# Side-chain replacements in a minibinder against a Flavobacteriaceae SMI1/KNR4 family protein

This site on an SMI1/KNR4 family protein from Flavobacteriaceae sets aromatic rings among carboxylates and polar loops. A binder must cover the nonpolar surface while leaving the neighbouring polar groups with water or another hydrogen-bond partner.

Target sequence: MTPIEFQKLWMNNSSENWVEFPIDQIEKSNLNEKTKEFLKIGFPEDAAPFLGFGLISYDGEFNTIQNYYDDYELDDKTNNYWIFGSDNNGNPICIDSSDNDKLIILDHEQEFEFMETMNKNIAELASSILLYRNFVEKTNKEFGEDGLFESQFTEKHLTELENEFKKLNPNYYIESSFWDNEIENLRAEIE

Starting 64-residue binder: MSPRALVKLIYRLYKEHPETLSDEEFREFAKRWLKEEFGLSEEDAEDIFNLFEHMLRNYGGGLR

All structures and binding effects here are computed, not measured. The binder initially engages the target through helices 1 and 3. Each trial modifies the working design, the best sequence so far, and replacements always refer to the binder.

## Trial 1

The variant p.Arg4Leu + p.Leu56Phe + p.Arg57Val + p.Tyr59Leu is predicted to be a much worse binder. It removes salt bridges to target Glu182 and Asp46, and the tyrosine ring packed against target Phe50 and Phe149. The variant cannot be placed reliably, so its new contacts are unknown.

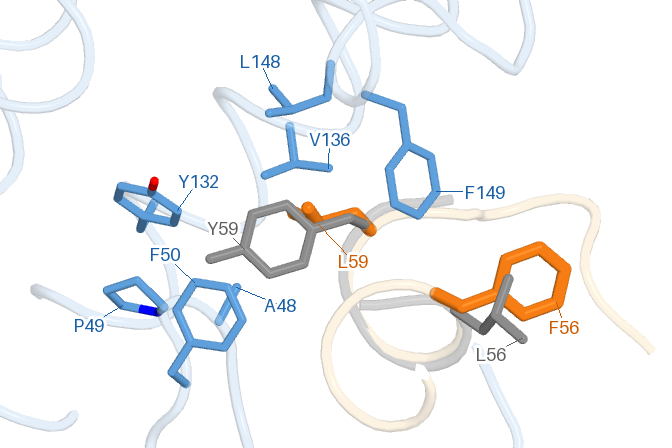
Binder p.Tyr59Leu and p.Leu56Phe, overlaid on the earlier pose near target Phe50 and Phe149, with old side chains gray, new ones orange and target residues blue. Here and below, any dashes link polar atoms that lie close in one sampled model; only those that persist from model to model count as bonds in the text.

## Trial 2

The pair p.Asn58His + p.Tyr59Thr greatly weakens predicted binding. In helix 3, binder Asn58 hydrogen-bonds to target Asp46, while binder Tyr59 covers a broad nonpolar patch. Threonine may cover too little in this background, although no dependable pose supports that inference.

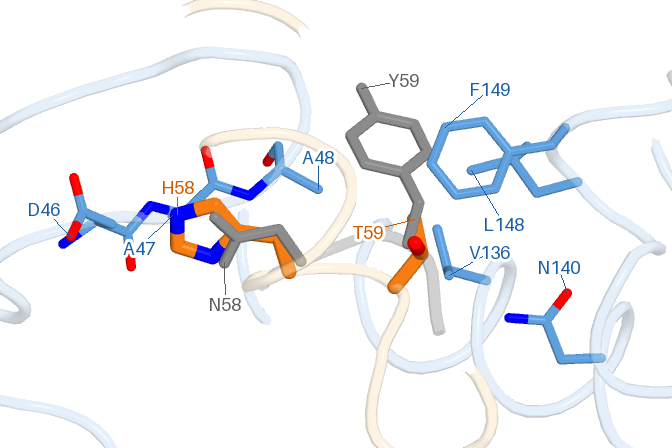
Binder p.Tyr59Thr and p.Asn58His near target Asp46, Asn140 and Phe149.

## Trial 3

Modelled binding by the p.Lys8Trp + p.Arg57His + p.Asn58Leu variant falls far behind that of the working design. The original residues make polar contacts with target Ser151, Glu189 and Asp46. Largely uncharged substitutes plausibly suit this acidic surface less well, and their placement is uncertain.

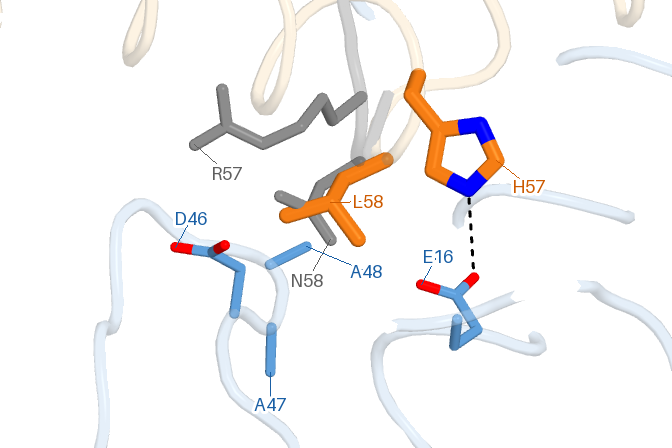
Binder p.Asn58Leu and p.Arg57His beside target Asp46, Ala47 and Ala48.

## Trial 4

The set p.Arg4Lys + p.Tyr11Gln + p.His54Trp + p.Met55Val is expected to give a far poorer binder. Binder His54 hydrogen-bonds to the backbone of target Ala47 and Phe50, a fit that bulky tryptophan may disrupt. The binder's Tyr11 ring, which rests on target Phe149, also disappears. No convincing arrangement emerges.

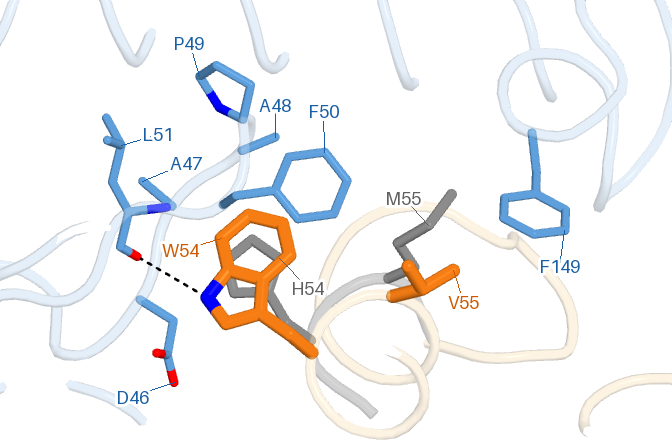
Binder p.His54Trp and p.Met55Val near target Ala47, Phe50 and Phe149.

## Trial 5

Together, p.Arg4His + p.Met55Ile sharply weaken computed binding, leaving the pose unresolved. Both original residues touch target Phe50. Histidine probably cannot sustain arginine's salt bridge to target Glu182, and branched isoleucine may fit less readily than flexible methionine.

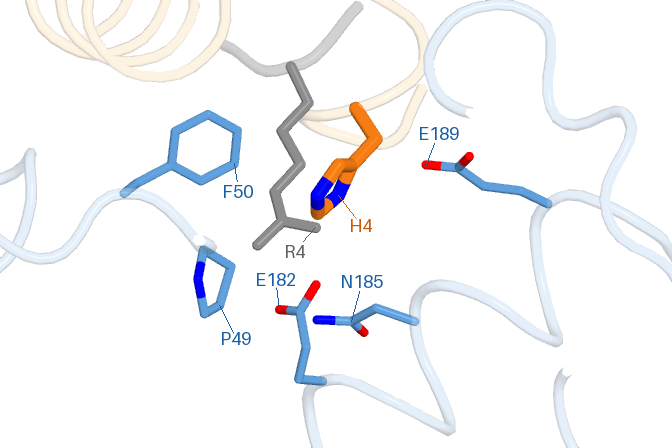
Binder p.Arg4His near target Phe50, Glu182 and Glu189.

## Trial 6

Predicted binding by p.Arg12Lys + p.Leu51Val + p.Leu56Met + p.Arg57Leu trails that of the working design by a wide margin. The replacements alter leucines lying against target Phe50 and Phe149 and remove the charge paired with target Asp46. Without a trustworthy complex, any explanation is tentative.

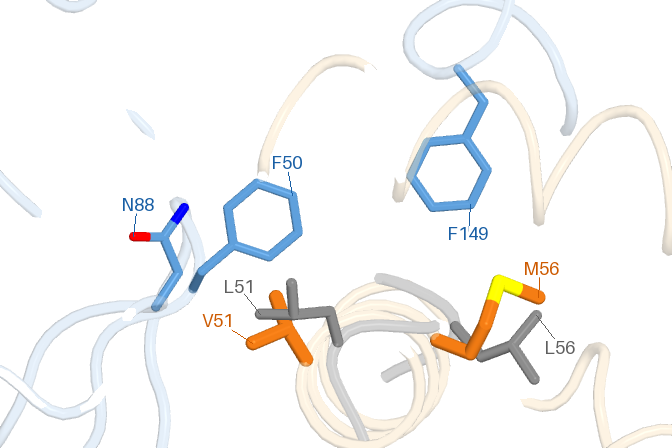
Binder p.Leu51Val and p.Leu56Met with target Phe50, Asn88 and Phe149.

## Trial 7

The variant p.Arg4Gln + p.Lys8Met + p.Met55Trp + p.Gly60Arg is predicted to be a worse binder. Helix 1 loses the charges paired with target Glu182 and Glu189, while tryptophan and the new loop arginine add bulk. How they would be accommodated is unclear.

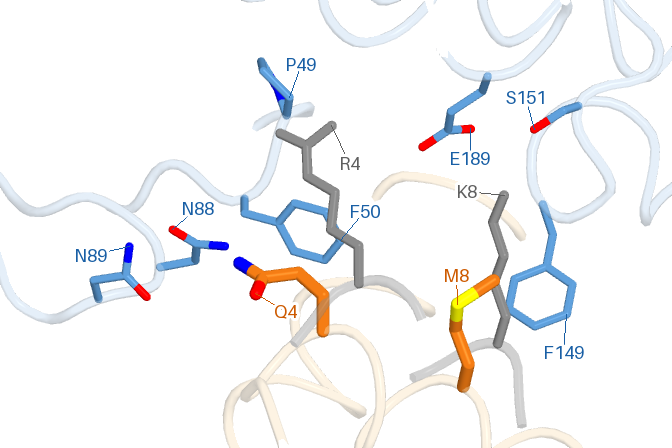
Binder p.Arg4Gln and p.Lys8Met near target Phe50, Ser151 and Glu189.

## Trial 8

The combination p.Lys8Met + p.Tyr11Lys + p.Arg12Pro + p.Leu56Phe weakens modelled binding and yields no secure orientation. It replaces the helix 1 partners of target Glu189, Asp146 and Glu150. Proline, lacking a backbone amide hydrogen, may also distort that helix.

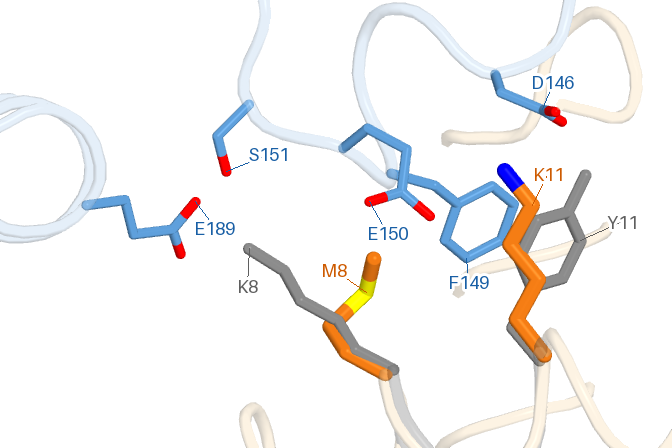
Binder p.Tyr11Lys and p.Lys8Met, overlaid on the earlier pose near target Asp146, Phe149 and Glu189.

## Trial 9

Computed binding by p.Arg12Ile + p.Leu51Gly + p.Leu56Gln + p.Asn58His falls short of the working design's. The new geometry is uncertain, but glycine and glutamine plausibly cover target Phe50 and Phe149 less well than leucines, and isoleucine cannot form a salt bridge with target Glu150.

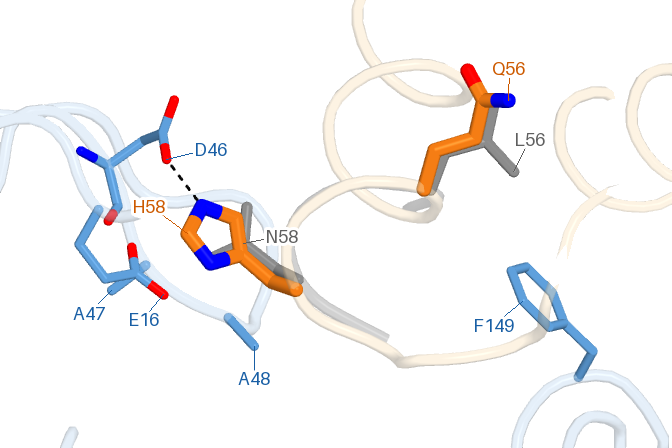
Binder p.Asn58His and p.Leu56Gln near target Asp46, Ala48 and Phe149.

## Trial 10

The set p.Leu51Ile + p.Arg57Pro + p.Asn58Gln is expected to make a poorer binder. Binder Arg57 and Asn58 both engage target Asp46. Proline removes the positive charge and may bend helix 3, though the variant's contacts cannot be assigned.

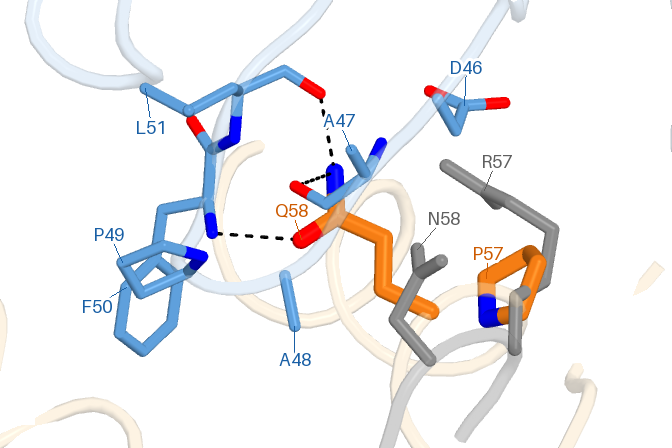
Binder p.Asn58Gln and p.Arg57Pro beside target Asp46, Ala47 and Ala48.

## Trial 11

The pair p.Tyr11Leu + p.Leu51Arg strongly reduces predicted binding, with no reliable placement. Leucine cannot reproduce tyrosine's hydrogen bond to target Asp146, and arginine introduces charge where binder Leu51 meets target Phe50. Either could contribute.

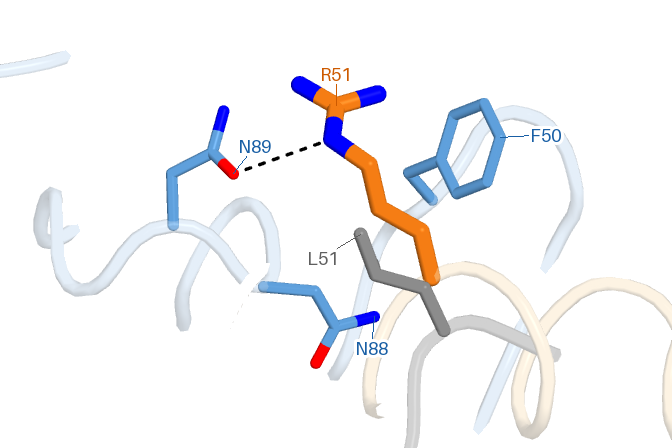
Binder p.Leu51Arg near target Phe50, Asn88 and Asn89.

## Trial 12

Modelled binding by p.Met55Ile + p.Tyr59Asp lags far behind that of the working design, still the starting sequence. Both original residues contact target Phe50 and Phe149. The pose is undetermined, but a carboxylate is probably costly on a nonpolar patch bordered by acids.

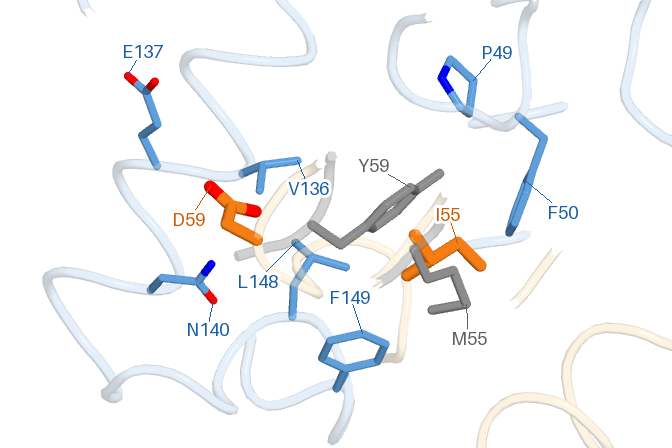
Binder p.Tyr59Asp and p.Met55Ile, overlaid on the earlier pose near target Phe50, Leu148 and Phe149.

## Trial 13

The variant p.Asp47Phe + p.His54Gln is predicted to be a better binder and becomes the working design. Binder Asp47 has no persistent contact, whereas phenylalanine lies against target Asn88, Asn89 and Gly90. Binder Gln54 touches target Asp46 but lacks histidine's hydrogen bonds to the target backbone. Added packing and reduced negative charge may outweigh that loss, although neither replacement is tested alone.

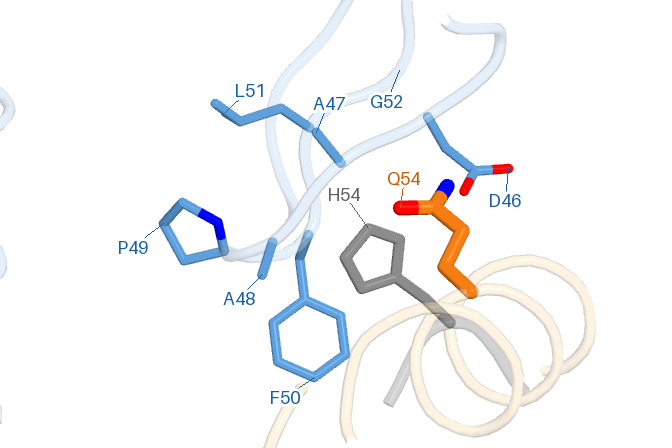
Binder p.His54Gln beside target Asp46, Ala47 and Phe50.

## Trial 14

The combination p.Pro3Lys + p.Asn58His + p.Tyr59Thr improves computed binding and is carried forward. Binder Lys3 hydrogen-bonds to target Asn89, which proline only grazes. Binder His58 keeps the bond to target Asp46 and adds a backbone hydrogen bond to target Asn140. Binder Thr59 gives up tyrosine's contact with target Phe50 and sits against Asn140, Glu145, Leu148 and Phe149.

The same replacements at 58 and 59 fare much worse in trial 2, suggesting that the result depends on binder Lys3, the trial 13 replacements, or both.

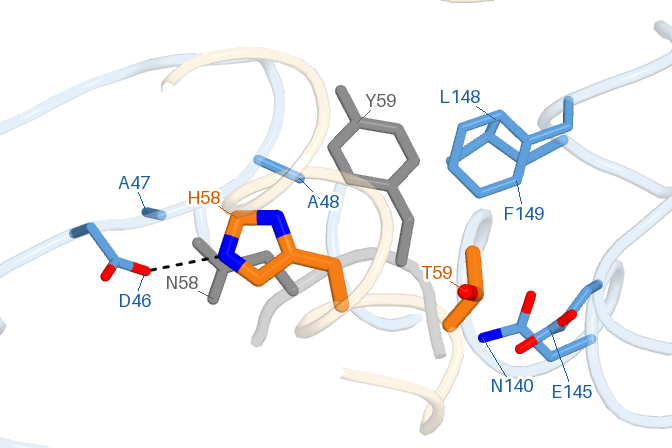
Binder p.Tyr59Thr and p.Asn58His near target Asp46, Asn140 and Glu145.

## Trial 15

Predicted binding by p.Arg4His + p.Phe47Ala + p.Gln54Leu + p.Thr59Tyr is far below that of the working design, and no credible pose results. Alanine removes the ring against the target's Asn88 loop. In the working design, binder Arg4 pairs with target Glu189 and binder Gln54 bonds to the backbone of target Leu51. Restoring tyrosine apparently cannot offset replacing these residues.

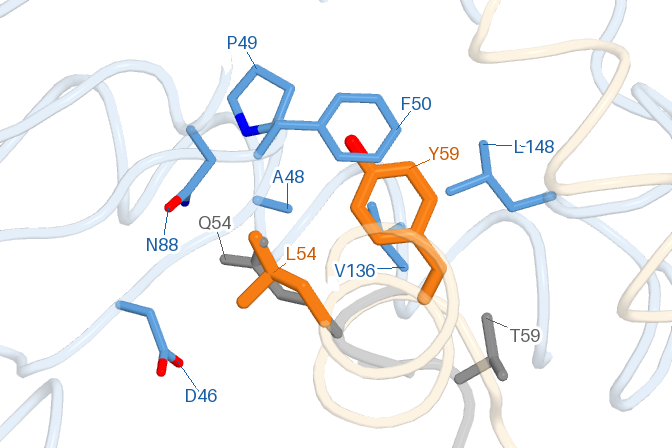
Binder p.Thr59Tyr and p.Gln54Leu near target Asp46, Phe50 and Leu148.

## Trial 16

The set p.Val7Ile + p.Tyr14Trp + p.Leu51Met + p.Glu53Ala is expected to give a better binder and is retained. Binder Ile7 reaches both target Phe50 and Phe149, where valine meets only Phe149, and binder Met51 preserves contact with target Phe50 and Asn88. The tryptophan merely brushes target Glu145, and position 53 makes no lasting contact before or after. Fuller aromatic coverage and one less carboxylate are plausible contributors.

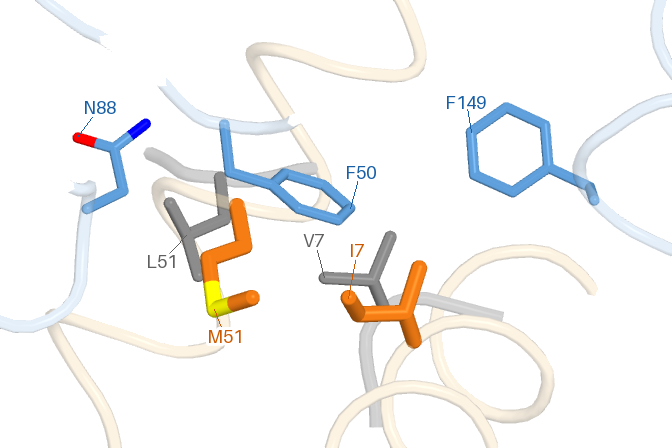
Binder p.Leu51Met and p.Val7Ile with target Phe50, Asn88 and Phe149.

## Trial 17

The pair p.Tyr11Phe + p.Met51Ile greatly weakens modelled binding and is discarded. Phenylalanine still touches target Phe149 but, lacking the hydroxyl, loses the hydrogen bonds to target Glu145 and Asp146. Isoleucine keeps methionine's partners, yet binder Ile7 loses target Phe50 and binder Gln54 loses its bond to the backbone of target Ala47. The missing hydroxyl and altered packing could each matter.

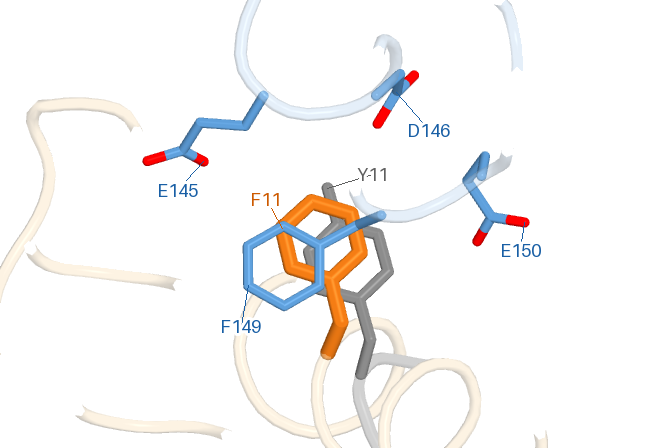
Binder p.Tyr11Phe near target Glu145, Asp146, Phe149 and Glu150.

## The final design and what the target favors

The best design comes from trial 16, includes the replacements of trials 13 and 14, and is predicted to bind far better than the start.

Final sequence: MSKRALIKLIYRLWKEHPETLSDEEFREFAKRWLKEEFGLSEEDAEFIFNMFAQMLRHTGGGLR

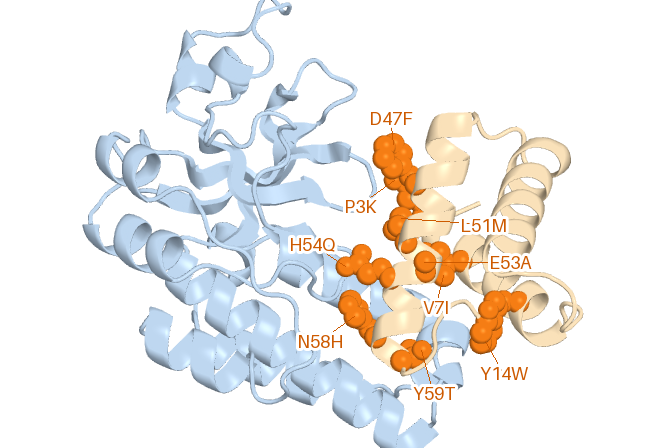
The final complex, with the target pale blue, the binder pale orange and side chains that differ from the start as orange spheres.

The predictions favor nonpolar cover for target Phe50 and Phe149, supplied by binder Ile7, Met51, Phe52, Met55 and Leu56, with an aromatic ring at binder position 47 against the target's Asn88 loop. Around this core they favor hydrogen-bonding side chains: binder Tyr11 toward target Glu145 and Asp146, binder Gln54 and His58 toward the target's Asp46 loop, and binder Lys3 toward target Asn89. In this setting, compact threonine serves at binder position 59. Positive charges at binder Lys8, Arg12, Lys15 and Arg57 complement the acidic rim.

The predictions disfavor combinations that strip those charges, replace binder Arg4 or Tyr11, put proline within the contact helices, or introduce charge or β-branching at binder positions 51 and 55. Because every trial changes several residues, these preferences are inferences about combinations and may shift with the surrounding sequence.